# Swapping side chains on a nanobody against a DUF2442 protein

The target was a bacterial DUF2442 domain-containing protein.

Target sequence: MLQPKVTAVKPLPDYKLLLDFETGEKKIFDVGPYIQGDWYGKLRDISVFHTVHIAGHTVAWADGQDIAPHELYDDSVPAS

Starting nanobody, numbered sequentially along the chain: QVQLQESGGGLVQAGGSLRLSCAASGSLSNFLALGWYRQAPGKQRELVAAILSNGRLLYANSVKGRFTISRDNAANTVYLQMNSLKPEDTAVYYCNVILLEEPYIAYAYWGQGTQVTVSS

A model of the two together, with the target as the first chain:
């Protein structure tokens, strides 16, 4: 099942992302639980974290990490 | 947007050197990252080296000490100096930039790639 496309991403404090989706929804995704191990742990570096960008139906960082599109949408919460 | 054109790839013997260049058309002033990726046949594309907006450099562990990334702001060009090349460095090398074009909106832009082949 195809999730809505992300259309904007803003890095927030505490390893959170503010996401806009094509549906008009604004949601907050918590990257913090992902930041462990060698690969995703690189995102702990705030300079790397701030390279987040739109990549197809998801977001990615300069080091190459991404988030599964269904996790990005389904596990994010309404921004209010 | 921006267009990126790589050059400098080719065939080289193991232990040799190559210098890749990436010329950008358009402004890089709002870059989040500038860099080089590579993709070998049957493998996922991987980061080789990047320059972050704050000047920090990133390198893949496999290339540390052998590869050096740099840029020439006046020429709007990014370089990758590759020394002590190994057969496992054989791949298509892609130039990449991540640009922040609007508040909250950043995209990656890619060149067409240049083949690097390292013979044993």
């Amino acid at each position: 099942m195809l999730q809505p496309k992300v259309t904007a991403v803003k890095p927030l404090p505490d390893y959170k992302l503010l996401l806009d989706f094509e549906t008009g929804e604004k949601k907050i995704f918590d990257v913090g639980p992902y930041i462990q191990g060698d690969w995703y742990g690189k995102l702990r570096d705030i300079s790397v974290f701030h390279t987040v960008h739109i990549a197809g139906h998801t977001v990615a960082w300069a080091d190459g990490q991404d988030i599964a599109p269904h996790e990005l949408y389904d596990d994010s919460v309404p921004a209010s | 947007q921006v267009q990126l054109q790589e050059s400098g790839g080719g065939l080289v013997q193991a232990g040799g050197s190559l210098r890749l260049s990436c010329a950008a058309s358009g402004s890089l002033s709002n870059f989040l990252a500038l860099g080089w990726y590579r993709q070998a046949p049957g493998k996922q594309r991987e980061l080789v080296a990047a320059i972050l907006s704050n000047g920090r450099l990133l390198y893949a562990n496999s290339v540390k000490g052998r590869f050096t990334i740099s840029r020439d702001n006046a020429a709007n060009t990014v370089y990758l100096q590759m020394n002590s090349l190994k057969p496992e460095d054989t791949a298509v090398y892609y130039c990449n930039v991540i640009l922040l074009e609007e508040p909250y909106i950043a995209y990656a832009y890619w060149g067409q790639g240049t083949q690097v082949t390292v013979s044993s």

Nothing here was measured in the lab; all structures and binding effects are computational predictions.

## Step 1: Leu52→Tyr

Swapping Leu52→Tyr in the nanobody's CDR2 loop gave a large predicted loss. Leucine had rested against the target's Ser47. With the larger aromatic side chain, this variant could not be placed reliably, so its contacts offered no explanation. The starting design remained the running best.

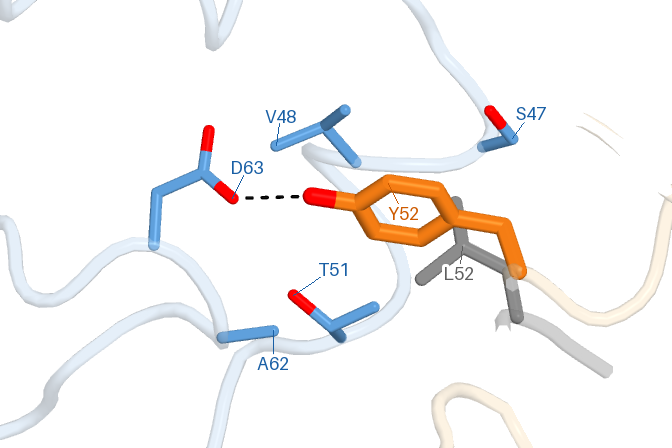
Leu52→Tyr, with the old side chain in gray, the new one in orange, and target residues Ser47, Val48, Thr51, Ala62 and Asp63 in blue. Only one of the repeated predictions is pictured each time, with dashes for its possible hydrogen bonds; the text counts only contacts that most of the models share.

## Step 2: Ile98→Gln

In CDR3, Ile98→Gln was predicted to destabilize the complex severely. Isoleucine had packed against the target's His53 and Ala62, and the variant's binding position was uncertain. A polar amide may have been a poor substitute for that branched hydrocarbon.

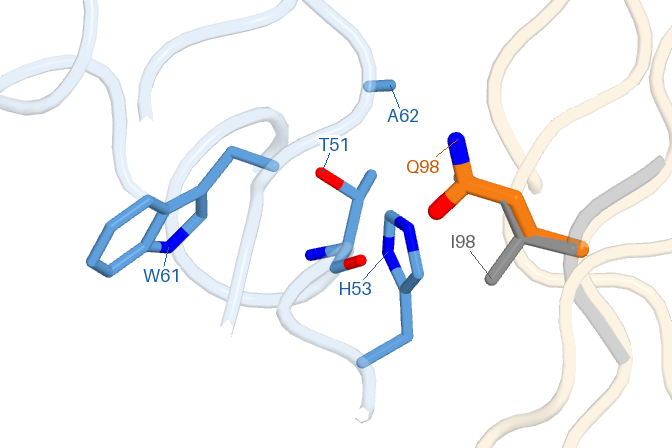
Ile98→Gln overlaid on the earlier design's pose, near target Thr51, His53, Trp61 and Ala62.

## Step 3: Ala33→Ser

The CDR1 swap Ala33→Ser underperformed badly in silico. Alanine had only grazed the target's Thr51 and Ala62, which did little to explain why adding a hydroxyl left no dependable model of the complex.

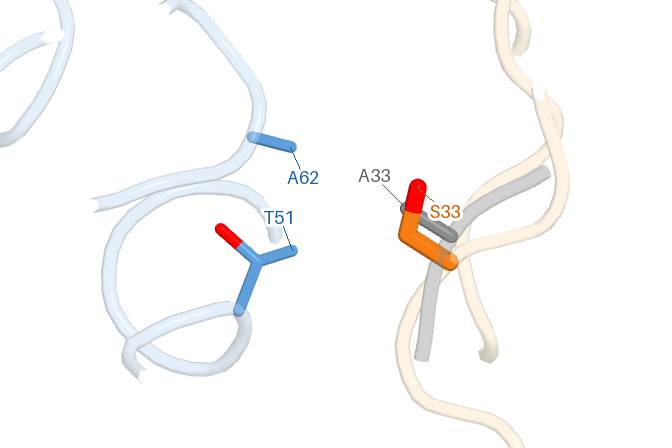
Ala33→Ser beside target Thr51 and Ala62.

## Step 4: Leu32→His

With Leu32→His, also in CDR1, computed binding went down sharply. Leucine had leaned on the target's Thr51, whose methyl group offers a little nonpolar surface. The more polar histidine may have suited it less, though the new contacts were too uncertain to read.

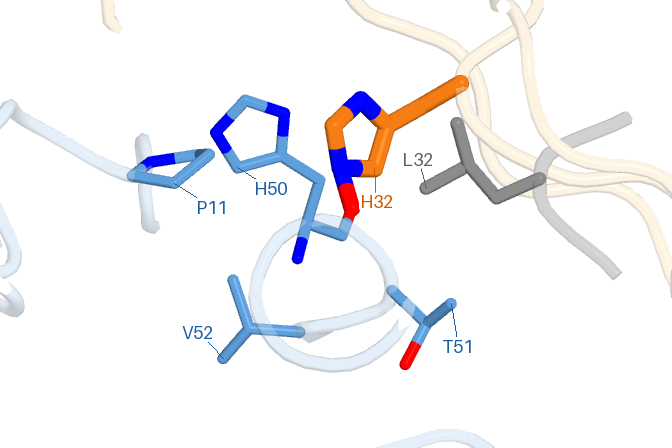
Leu32→His with target Pro11, His50, Thr51 and Val52.

## Step 5: Asn54→His

Asn54→His in CDR2 produced a predicted loss. Asparagine had hydrogen-bonded to the target's Ser47, whereas histidine kept no consistent contact. Histidine can form hydrogen bonds too, but its ring probably missed the geometry that the amide achieved.

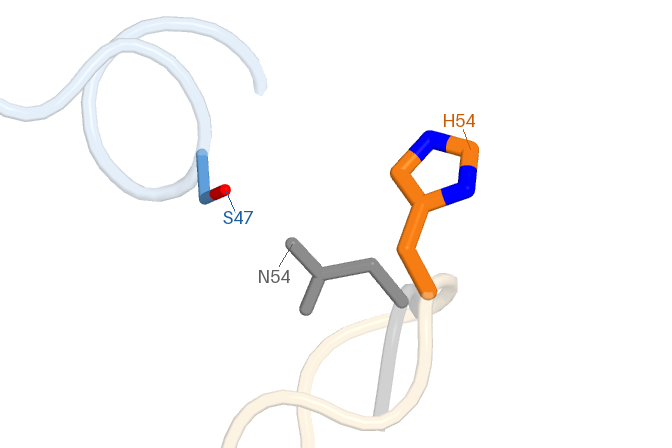
Asn54→His next to target Ser47.

## Step 6: Ile105→Phe and Ala108→Ser

The CDR3 pair Ile105→Phe and Ala108→Ser was predicted to be highly damaging. Ile105 had sat against the target's Ala8, while Ala108 had brushed its His53. No reliable arrangement emerged, and the added bulk, the added polarity or both could have been responsible.

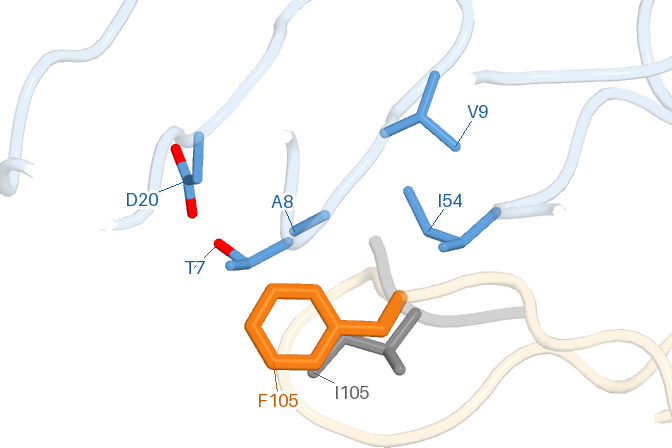
Ile105→Phe among target Thr7, Ala8, Val9, Asp20 and Ile54.

## Step 7: Ile105→Val and Tyr107→Glu

Combining Ile105→Val and Tyr107→Glu in CDR3 sent computed binding down. The original residues had packed against the target's Ala8 and Ile54, respectively, and the variant's placement was unclear. Trading an aromatic ring for a charge beside the target's nonpolar Ile54 was a plausible cost, but the swaps were not separated.

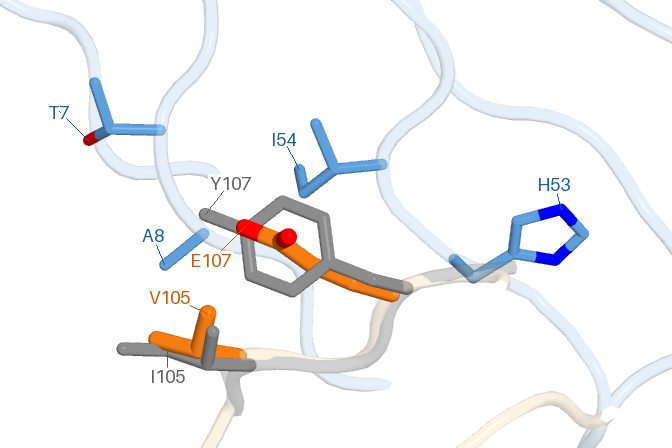
Ile105→Val and Tyr107→Glu with target Thr7, Ala8, His53 and Ile54.

## Step 8: Ala33→Asn and Ala106→Gln

Ala33→Asn in CDR1 and Ala106→Gln in CDR3 together brought a large predicted loss. Ala33 had lightly touched the target's Thr51 and Ala62; Ala106 had nestled against its His53 and shared a backbone hydrogen bond with its Ile54. Either larger amide might have crowded the interface, although no trustworthy structure was available to show it.

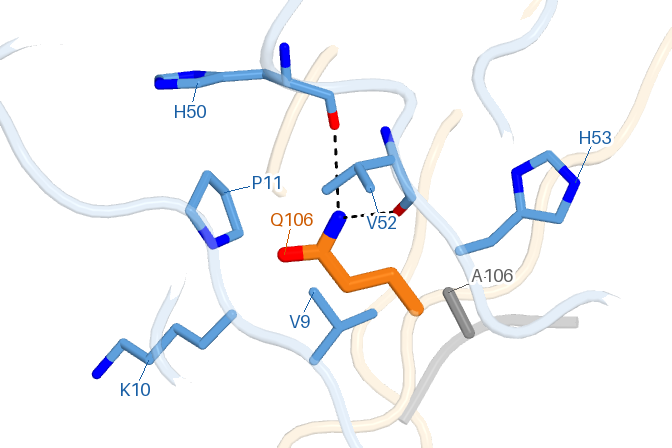
Ala106→Gln near target Val9, Lys10, Pro11, His50, Val52 and His53.

## Step 9: Leu58→Thr and Tyr104→Leu

A variant carrying Leu58→Thr in CDR2 and Tyr104→Leu in CDR3 greatly underperformed in silico. Leu58 had contacted the target's Val48, while Tyr104 had lain against its Lys10 and made a backbone hydrogen bond with its Val9. The new contacts were unresolved. Leucine retains the same backbone groups, so reduced side-chain packing at either site seemed the likelier cause.

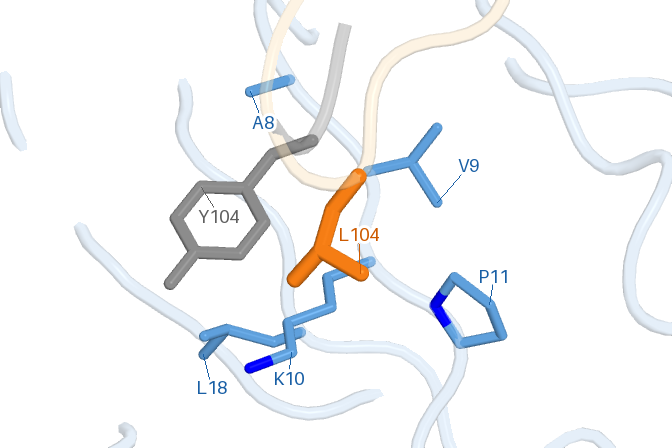
Tyr104→Leu laid onto the earlier design's pose, with target Ala8, Val9, Lys10, Pro11 and Leu18.

## Step 10: Ile98→Phe

Ile98→Phe in CDR3 was predicted to destabilize the complex strongly. Isoleucine's packing against the target's His53 and Ala62 gave way to an uncertain fit. Since both glutamine and phenylalanine fared poorly, shape probably mattered here as well as hydrophobicity.

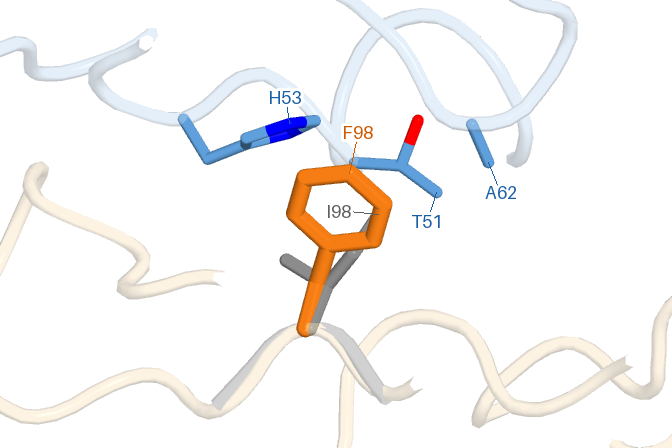
Ile98→Phe superimposed on the earlier design's pose, beside target Thr51, His53 and Ala62.

## Step 11: Ala106→Thr

After Ala106→Thr in CDR3, computed binding dropped steeply. Alanine had fitted against the target's His53 while bonding backbone to backbone with its Ile54. The variant could not be positioned with confidence, but such a close approach may leave little room for a branched side chain. The starting design was still the running best.

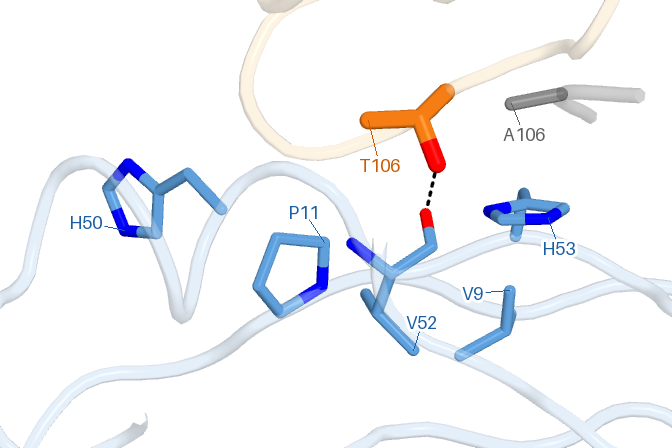
Ala106→Thr with target Val9, Pro11, His50, Val52 and His53.

## Step 12: Ala33→Ser and Ile105→Val

Pairing Ala33→Ser in CDR1 with Ile105→Val in CDR3 yielded a predicted gain, and both swaps entered the running best. Like the residues they replaced, Ser33 grazed the target's Thr51 and Ala62 and Val105 packed against its Ala8, so the contacts did not explain the gain. Ser33 alone had done badly in step 3, suggesting that the shorter valine helped in its company; valine alone was untested.

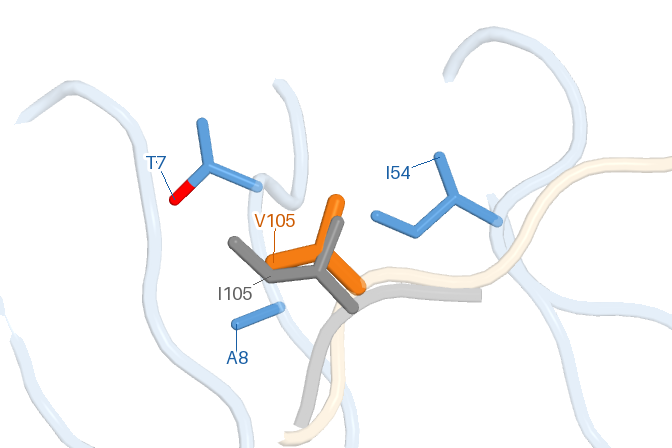
Ile105→Val beside target Thr7, Ala8 and Ile54.

## Step 13: Leu58→Tyr

On the new running best, Leu58→Tyr in CDR2 was predicted to be very damaging and was dropped. Leucine had made a nonpolar contact with the target's Val48. A longer, rigid ring may have fitted poorly there, though the variant's orientation remained in doubt.

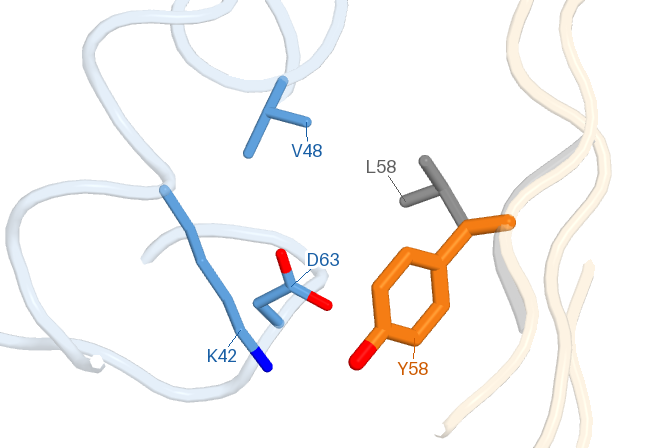
Leu58→Tyr overlaid on the earlier design's pose, near target Lys42, Val48 and Asp63.

## Step 14: Leu100→Glu

Leu100→Glu in CDR3 outperformed the running best in silico and was kept. Neither residue touched the target consistently, and the nanobody's Val105 lost its packing against target Ala8, so contacts did not account for the result. Glutamate may simply have suited a water-facing position better than leucine.

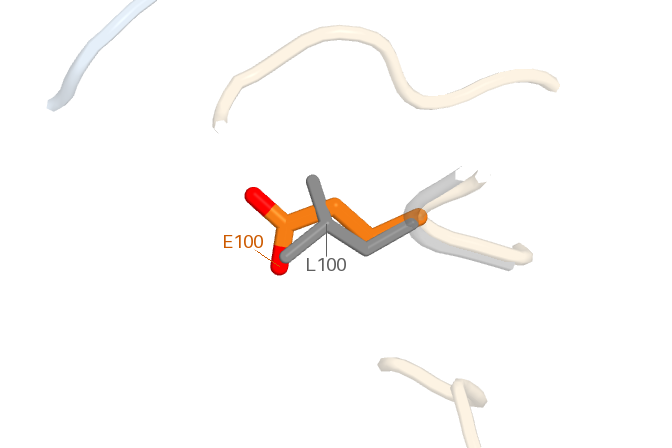
Leu100→Glu, with no target residue close enough to be drawn.

## Step 15: Val105→Asp

Val105→Asp in CDR3 caused a large predicted loss and was discarded. In the running best, valine had rested against the target's Ile54; with aspartate, no convincing complex emerged. The likely penalty was drawing a charge out of water and onto a nonpolar surface.

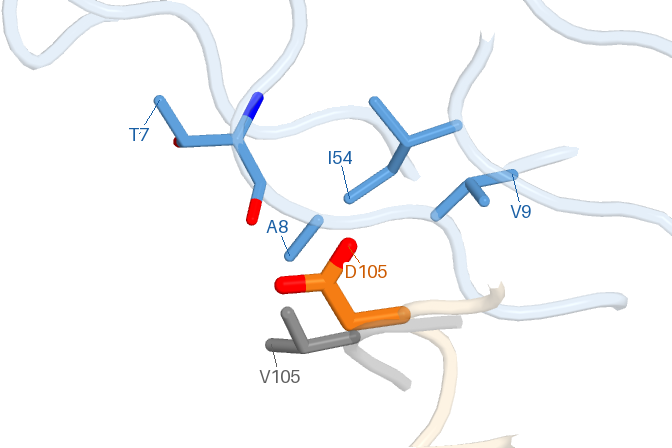
Val105→Asp laid onto the earlier design's pose, with target Thr7, Ala8, Val9 and Ile54.

## Step 16: Leu52→Tyr

Leu52→Tyr in CDR2, now alongside Ser33, Glu100 and Val105, was predicted to be advantageous and joined the running best. Where leucine had packed only against the target's Ser47, the broader ring also covered its Val48 and Thr51. Elsewhere, framework Tyr37 gained packing and a hydrogen bond with target Asp63, and the nanobody's Arg56 gained a hydrogen bond to target Ser47, while its Leu58 lost contact with target Val48.

The wider coverage and added bonds plausibly outweighed that lost contact. The same swap had fared very poorly in step 1, so its value apparently depended on the rest of the sequence.

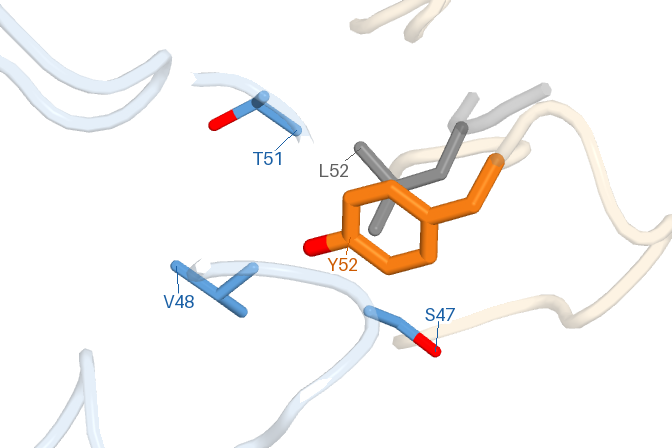
Leu52→Tyr with target Ser47, Val48 and Thr51.

## The final design and what the target wants

The best design overall carried Ala33→Ser, Leu52→Tyr, Leu100→Glu and Ile105→Val. It far outperformed the starting nanobody in silico, with a confidently modelled interface.

Final sequence: QVQLQESGGGLVQAGGSLRLSCAASGSLSNFLSLGWYRQAPGKQRELVAAIYSNGRLLYANSVKGRFTISRDNAANTVYLQMNSLKPEDTAVYYCNVILEEEPYVAYAYWGQGTQVTVSS

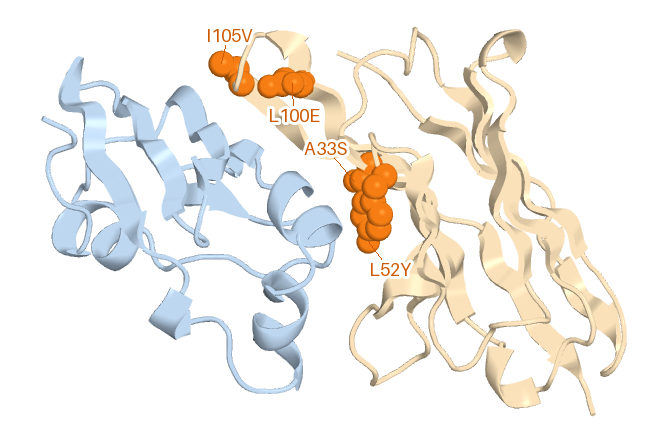
The whole final complex, with the target in pale blue, the nanobody in pale orange and side chains that differ from the start as orange spheres.

The predictions favored a CDR3 lying along the target's strands, with Tyr104 and Ala106 making backbone hydrogen bonds to target Val9 and Ile54. Around these bonds, Ile98, Ala106 and Ala108 packed against target His53, Tyr104 against target Lys10, and Tyr107 against target Ile54. The preferred side chains were branched and aliphatic at 98, small at 106, and compact and nonpolar at 105, with glutamate accepted off the interface at 100.

At the target's helix, the models favored the nanobody's aromatic Tyr52, given the other retained swaps. Beside it, Asn54 and Arg56 hydrogen-bonded to target Ser47, and Arg56 formed a salt bridge with target Asp45. Framework Tyr37 and Leu47 met the target's loop at Asp63, with Tyr37 also bonding to the backbone of target Ala62.

The predictions argued against histidine at nanobody positions 32 and 54, tyrosine at 58, glutamine or phenylalanine at 98, aspartate at 105 and threonine at 106. Each verdict belonged to the sequence it was tested in: two of the retained swaps had been large predicted losses on their own.